Mutating a minibinder against a toprim domain-containing protein

A tryptophan on a β-strand was the most distinctive residue of this site on a toprim domain-containing protein from Enterobacterales. A 72-residue minibinder was modelled against it and mutated. All structures and binding effects here were computed rather than measured, so however reasonable they look, they remain predictions.

Target sequence: LALVDKSGAVTAAQTITSHGEKRLLRGSAKRGAYHAINAPETTQSILITEGLATALSAHLIRPEALTVAAIDAGNLLYVAQVLRDKYPSAQIIIAADNDHSEGRQNTGRIAAEKAALSVSGWVALPPTDHKADWNDYHQKHGIKCATEAFNK

Starting binder: SESEEIRRLFPAIYEAVKEGKFDEVLEKAIKLPNFDKNNLIRQLKFRVEYSEDREDVKKKLEEFVKKLEEHQ

A model of the two together, with the target as the first chain:
Amino acid sequence: LALVDKSGAVTAAQTITSHGEKRLLRGSAKRGAYHAINAPETTQSILITEGLATALSAHLIRPEALTVAAIDAGNLLYVAQVLRDKYPSAQIIIAADNDHSEGRQNTGRIAAEKAALSVSGWVALPPTDHKADWNDYHQKHGIKCATEAFNK
Amino acid sequence: SESEEIRRLFPAIYEAVKEGKFDEVLEKAIKLPNFDKNNLIRQLKFRVEYSEDREDVKKKLEEFVKKLEEHQ
């Protein structure tokens, strides 16, 4: 998991994997800022998650995609829009948190669907009947099952 | 690219469904790869459930989804 110091600086893990995207984070308003996990030479697909741990699992699921974390649910929309502007033709998938809850809205799904809709992207939701993100699903079921579920 | 074609299809479906012009886009949606077709169906169902569209629009979206599901 990434740790954030008093200045809001991103941890070493993000620094290693997001080198190519550091300048974007530093030069933008906090709205639409993101932490890139990797830097593929070509970008034909993009995965956007809320949390960093979720992004690490999403990267293992689709290693060829540009994978980023938006850090909070309210920022998913803005990160999706920034990335659609930069990559007009890429397939954008929100790797959403399933915030399943009896009697309450699934806020992770709703935030992800709103973001995806605004940029003509898709949502991949962990297929659970309980609260889970893709890191939880990956850890419980292994990478093969997580990959199959993600791509269904 | 195929991704660009799929990206343009959703707004076209949404507008055509609002105007009652199913046939213009249904043939394209039926021909989508399964991954994209499944995602389109899920996204349209989400729109029916959570959007502020008029009820007549929502009913038309439901009809489109049912027709698309018949070709899964």
């Amino acid at each position: 998991l990434a740790l954030v110091d008093k200045s809001g600086a991103v941890t070493a893990a993000q620094t290693i994997t997001s080198h190519g995207e550091k300048r974007l984070l530093r030069g933008s308003a906090k709205r639409g800022a993101y932490h890139a996990i990797n830097a593929p030479e070509t970008t034909q697909s993009i995965l956007i998650t809320e949390g960093l741990a979720t992004a690490l699992s999403a990267h293992l699921i689709r290693p060829e995609a540009l994978t980023v974390a938006a850090i909070d649910a309210g920022n998913l929309l803005y990160v999706a829009q920034v990335l659609r502007d930069k990559y007009p033709s890429a397939q954008i998938i929100i790797a959403a948190d399933n915030d399943h809850s009896e009697g309450r809205q699934n806020t992770g799904r709703i935030a992800a669907e709103k973001a995806a809709l605004s940029v003509s992207g898709w949502v991949a939701l962990p297929p659970t009947d309980h609260k889970a993100d893709w890191n939880d699903y990956h850890q419980k079921h292994g990478i093969k099952c997580a990959t199959e579920a993600f791509n269904k | 690219s195929e991704s660009e074609e799929i990206r343009r299809l959703f707004p076209a479906i949404y507008e055509a469904v609002k105007e009652g012009k199913f046939d213009e886009v249904l043939e394209k949606a039926i021909k989508l790869p399964n991954f994209d077709k499944n995602n389109l169906i899920r996204q349209l169902k989400f729109r029916v459930e959570y959007s502020e569209d008029r009820e007549d629009v929502k009913k038309k979206l439901e009809e489109f989804v049912k027709k698309l599901e018949e070709h899964q």

In the starting design, the first lead, binder residues I6, F35, D36, N39, L40 and Q43 surrounded that tryptophan, W122. The binder's first helix also reached the target's loop at S89, while its third extended to the target helix bearing I110.

1. E to L at position 4, with Y to M at position 50, was predicted to weaken binding greatly. Binder E4 had hydrogen-bonded to the target's S89, and Y50 had rested against the target's I110. Leucine cannot make that bond and methionine lacks the ring, but the mutant had no reliable pose to show which mattered.

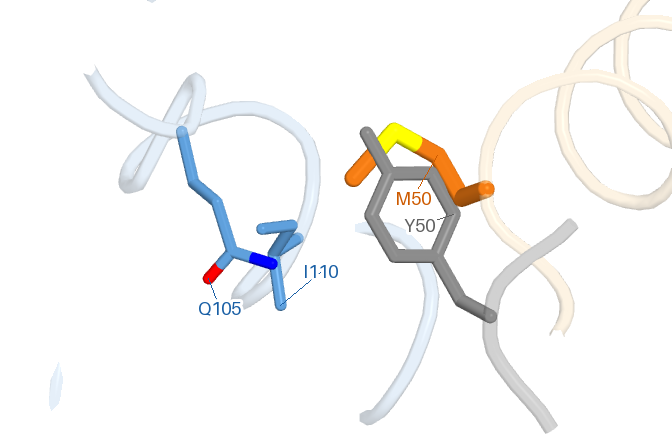
Y to M at position 50 near the target's Q105 and I110, with the old side chain gray, the new one orange and target residues blue. The close-ups each come from a single predicted structure, whose polar contacts are dashed; the description keeps to bonds found in a majority of the models.

2. Combining E to A at position 4, I to V at position 30 and Q to E at position 43 also sharply weakened predicted binding, leaving the pose uncertain. Alanine removed the group that bonded to the target's S89. Binder Q43 had hydrogen-bonded to the target's G121 backbone, probably through an amide donor that glutamate lacks. Position 30 had no regular target contact.

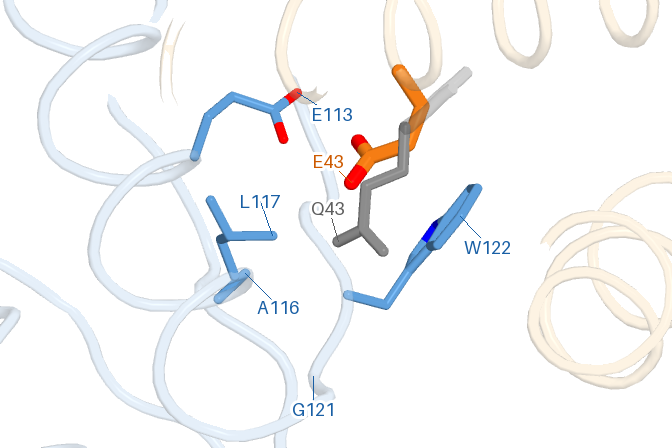
Q to E at position 43, with the target's E113, L117, G121 and W122.

3. E to L at position 15 was predicted to weaken binding severely, and no convincing pose emerged. This first-helix glutamate had no steady contact with the target, so the interface offered no explanation.

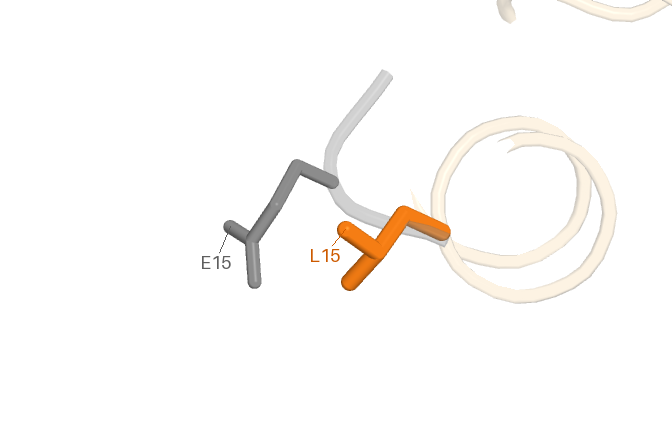
E to L at position 15, with no target residue near enough to draw.

4. S to M at position 3, E to T at position 4 and L to S at position 40 together gave much weaker predicted binding and no dependable pose. Binder S3 and E4 had both hydrogen-bonded to the target's S89, while L40 had lain against W122. Either the altered polar pair or the lost hydrophobic cover could have contributed.

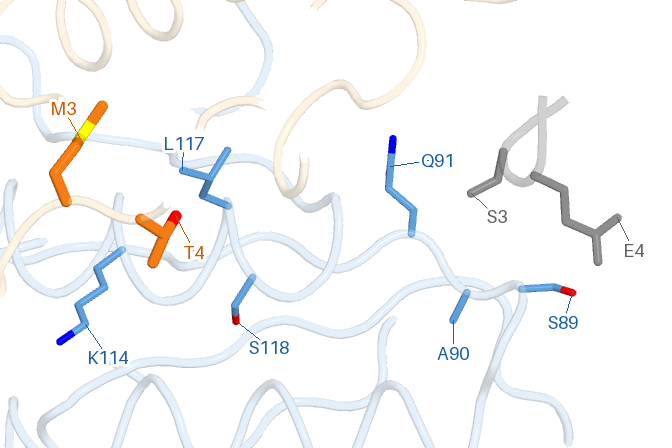
S to M at position 3 and E to T at position 4, laid onto the earlier pose, with the target's S89 and Q91.

5. S to L at position 3, with F to M at position 35, was predicted to weaken binding greatly. Binder F35 had nestled among the target's I93, W122 and N151, where flexible methionine may replace a flat ring poorly. Leucine also removed the hydroxyl at position 3, and the uncertain pose left the cause open.

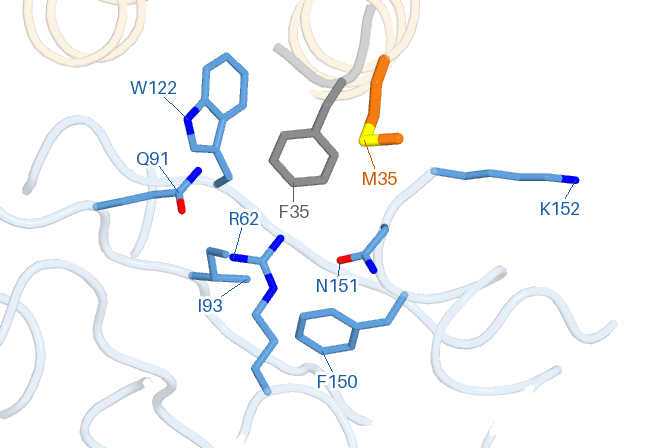
F to M at position 35, with the target's I93, W122 and N151.

6. With E to P at position 55, predicted binding weakened drastically and the binder had no reliable placement. The glutamate had made no lasting target contact. Proline lacks a backbone hydrogen-bond donor and may have disturbed the binder's fourth helix.

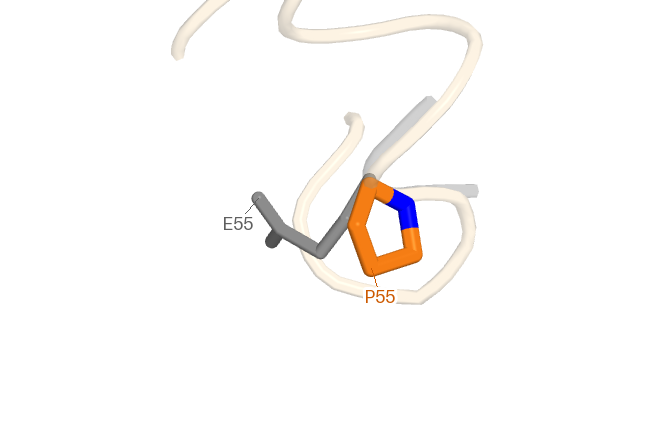
E to P at position 55, laid onto the earlier pose, with no target residue within drawing range.

7. I to V at position 6, with K to H at position 60, was predicted to strengthen binding, and this mutant became the current lead. Valine, one carbon smaller, still lay against the target's W122, while neither residue at position 60 steadily touched the target. The contacts did not explain the gain or single out either mutation.

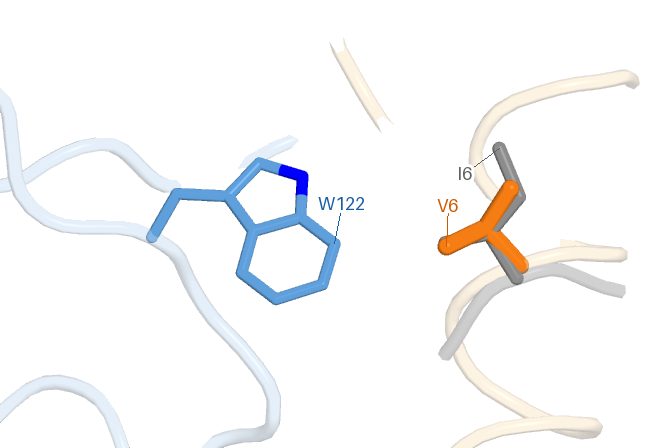
I to V at position 6 beside the target's W122.

8. Y to R at position 50 was predicted to weaken binding greatly, with no trustworthy pose. Tyrosine had covered the target's hydrophobic I110, and arginine would bring a positive charge near the target's R109. Together with the earlier methionine mutant, this suggested a preference for the ring.

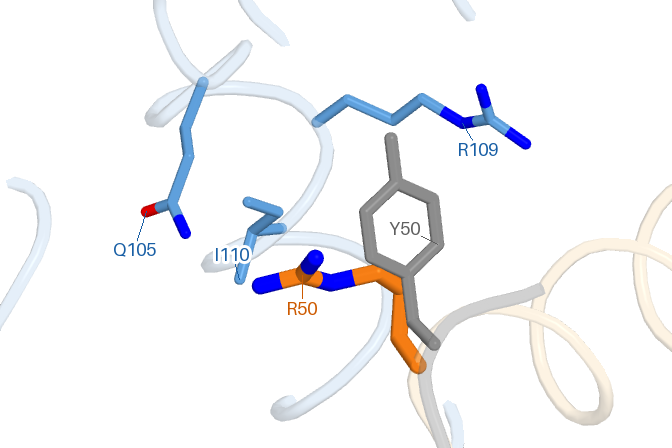
Y to R at position 50, with the target's Q105, R109 and I110.

9. A large predicted weakening followed F to W at position 46. Phenylalanine had fitted against I110 and E113 on the target helix. The bulkier indole may not have had room, although the mutant's pose was too uncertain to tell.

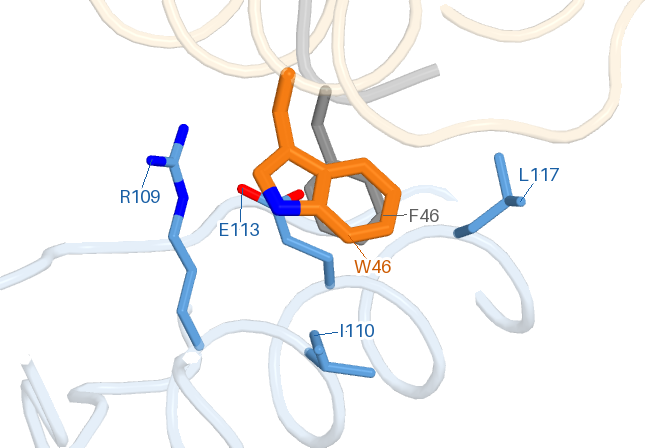
F to W at position 46, with the target's I110, E113 and L117.

10. S to A at position 3, with K to R at position 45, was predicted to leave binding about unchanged, and neither was kept. Position 3 lost its contact with the target's Q91, including a backbone hydrogen bond, while position 45 stayed out of the interface. Binder V6 and R7 lost packing against W122 and S120 respectively, perhaps offset by a new salt bridge from binder E49 to the target's R109.

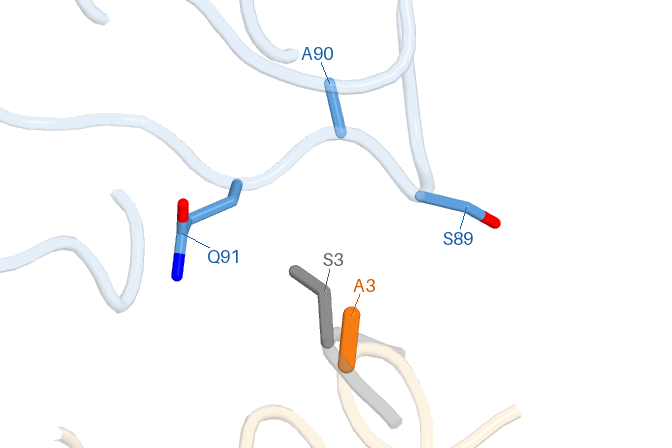
S to A at position 3, with the target's S89, A90 and Q91.

11. D to I at position 36, with Q to W at position 43, greatly weakened predicted binding and left the pose unresolved. Binder D36 had hydrogen-bonded to the target's W122, which isoleucine's side chain cannot do. Q43 had bonded to the target's G121 backbone while fitting against L117 and W122, a space that tryptophan may have overfilled.

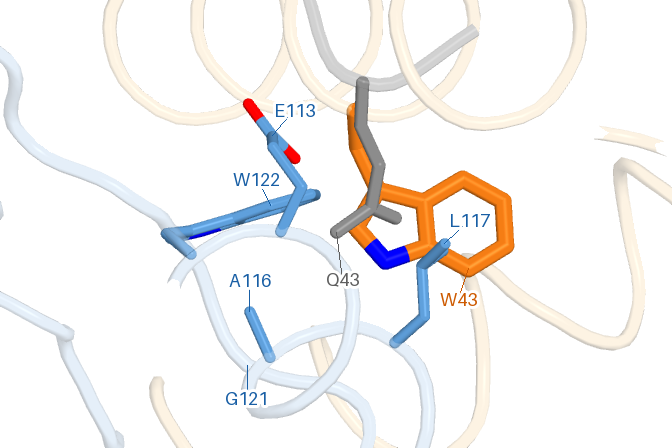
Q to W at position 43, laid onto the earlier pose, with the target's L117, G121 and W122.

12. F to T at position 10, with N to I at position 39, was predicted to weaken binding severely, with no credible pose. Binder F10 had leaned on the target's S120 and W122, and N39 on W122. Both replacements were β-branched, which helices tend to disfavor, but their effects could not be separated.

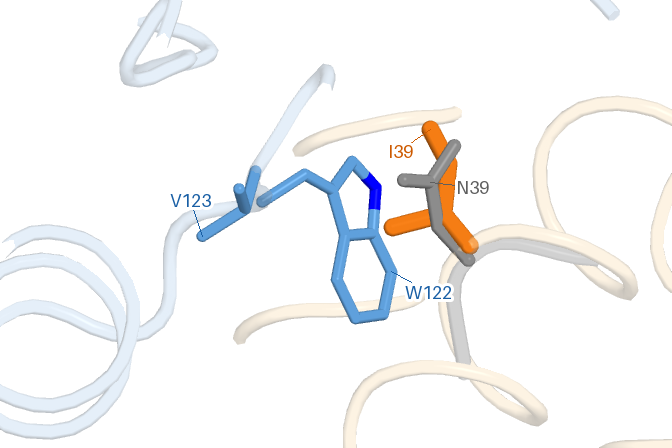
N to I at position 39, laid onto the earlier pose, with the target's W122 and V123.

13. E to Y at position 4 was by itself predicted to weaken binding greatly, and the pose became unreliable. Glutamate had sat against the target's S89 in the current lead. This loop may favor a carboxylate able to accept the serine's hydrogen bond, consistent with the earlier leucine, alanine and threonine mutants.

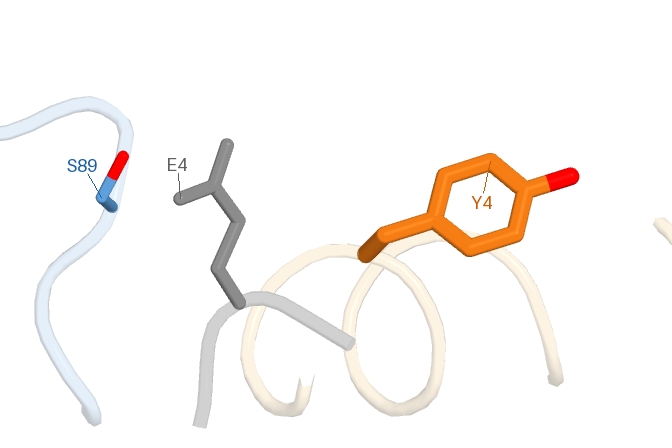
E to Y at position 4 beside the target's S89.

14. S to A at position 3, with E to M at position 4, gave far weaker predicted binding. Binder A3 still touched the target's Q91, without the hydrogen bond, and M4 lay against S89. Binder F10 shifted from the target's S120 and W122 to L117. The result again suggested that packing alone could not replace glutamate, though methionine was not tested separately.

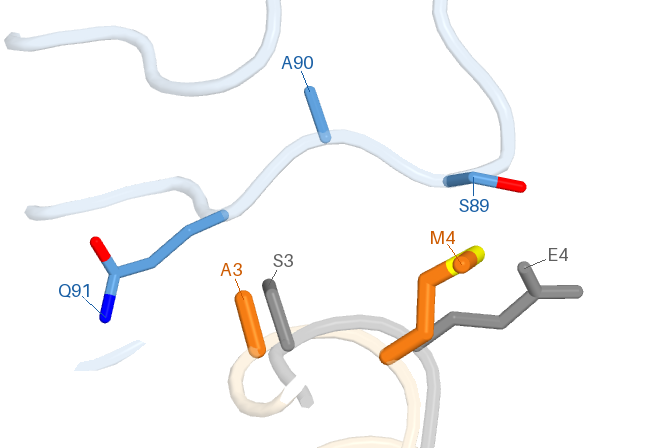
S to A at position 3 and E to M at position 4, with the target's S89 and Q91.

15. F to A at position 10 was predicted to strengthen binding, making this mutant the current lead. The ring had pressed on the target's S120 and W122, whereas alanine only grazed W122, and the salt bridge from binder E49 to the target's R109 reappeared. Removing bulk may have let the binder seat better, and alanine also suits a helix.

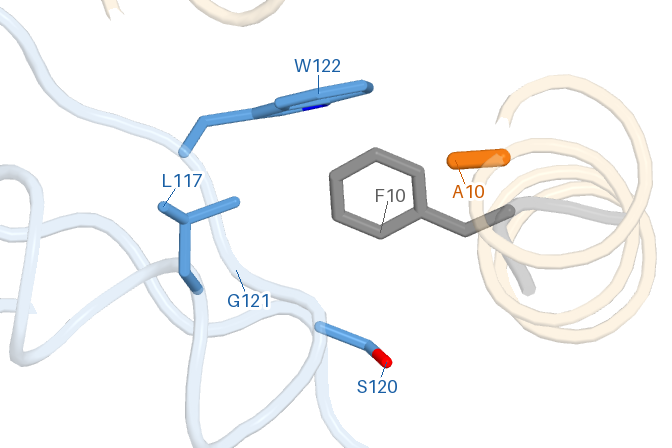
F to A at position 10, with the target's L117, S120 and W122.

16. A to M at position 10, with N to I at position 39, was predicted to weaken binding sharply, leaving no dependable pose. Methionine restored bulk where alanine had just brushed the target's W122, and isoleucine replaced the amide lying against that ring. Isoleucine 39 had now appeared in two heavy losses, though never alone.

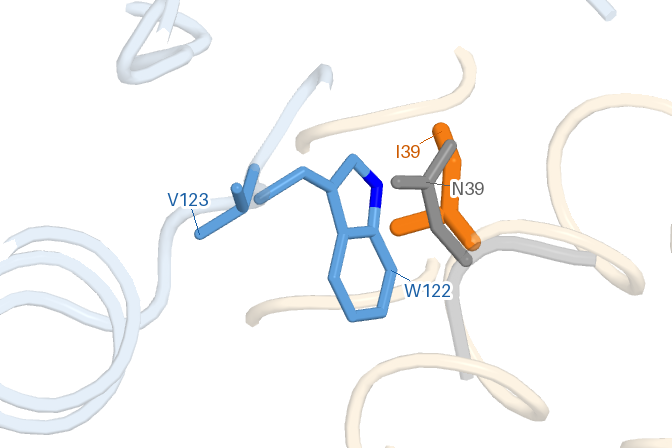
N to I at position 39, superposed on the earlier pose, beside the target's W122 and V123.

17. S to A at position 3, L to I at position 61 and E to K at position 62 together strengthened predicted binding, and all passed into the current lead. Serine had only skimmed the target's S89 and Q91, whereas alanine settled against Q91. Binder E4 gained packing against S89, while L40 lost its contact with W122. Positions 61 and 62 made no steady target contact, and no single mutation could be credited.

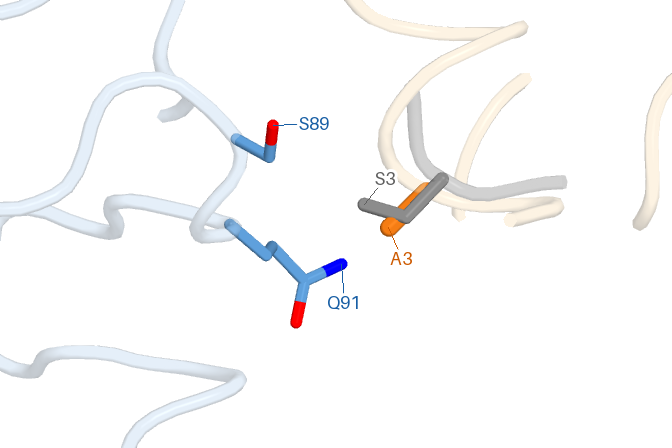
S to A at position 3, with the target's S89 and Q91.

18. R to Y at position 7, with R to G at position 47, was predicted to weaken binding greatly, and the pose was uncertain. Despite the nearby like charge, binder R7 had lain along the target's R84 and S120 and hydrogen-bonded to the P88 backbone. R47 had rested on the target's L117, and glycine would remove that contact and perhaps loosen the helix.

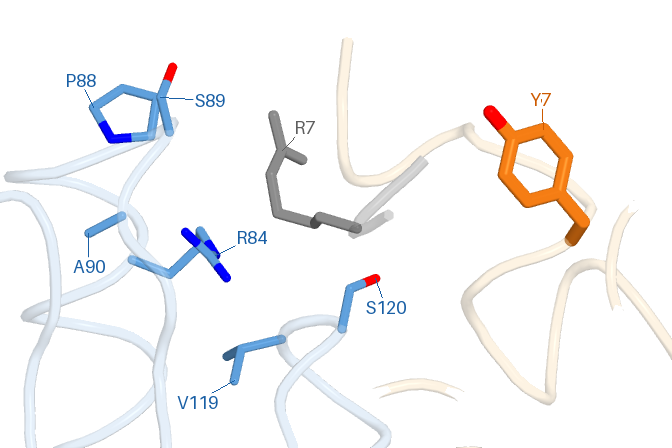
R to Y at position 7, laid onto the earlier pose, with the target's R84, P88 and S120.

The best design was mutant 17, carrying A3, V6, A10, H60, I61 and K62. It was predicted to bind far more strongly than the start, with a confidently modelled interface.

Final binder: SEAEEVRRLAPAIYEAVKEGKFDEVLEKAIKLPNFDKNNLIRQLKFRVEYSEDREDVKKHIKEFVKKLEEHQ

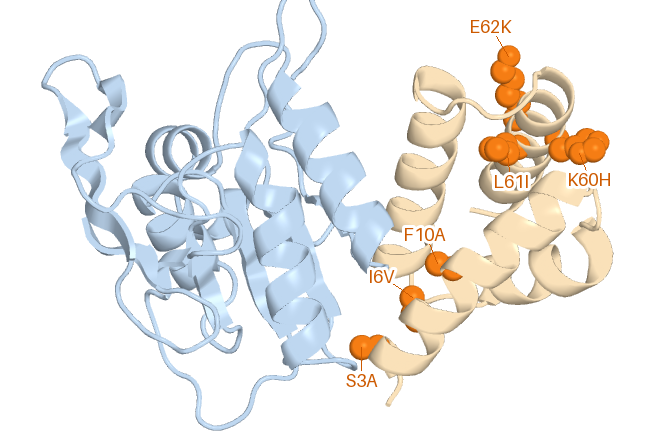
The final complex, with the target pale blue, the binder pale orange and side chains differing from the start as orange spheres.

For this target, the predictions favored enclosing W122 with binder V6, aromatic F35 and polar D36, N39 and Q43, with a small alanine at position 10. Along the target helix, they favored F46 and Y50 against I110, with R47 on L117 and E49 paired with R109. At the target's loop, they favored glutamate at position 4 for S89, arginine at position 7 for the P88 backbone and alanine at position 3 beside Q91, while binder R42 bonded to the target's K152 backbone. Several of these preferences rested only on combined mutations or modelled contacts. The predictions argued most directly against tyrosine at position 4, tryptophan at 46 and arginine at 50 and, away from the interface, leucine at 15 and proline at 55.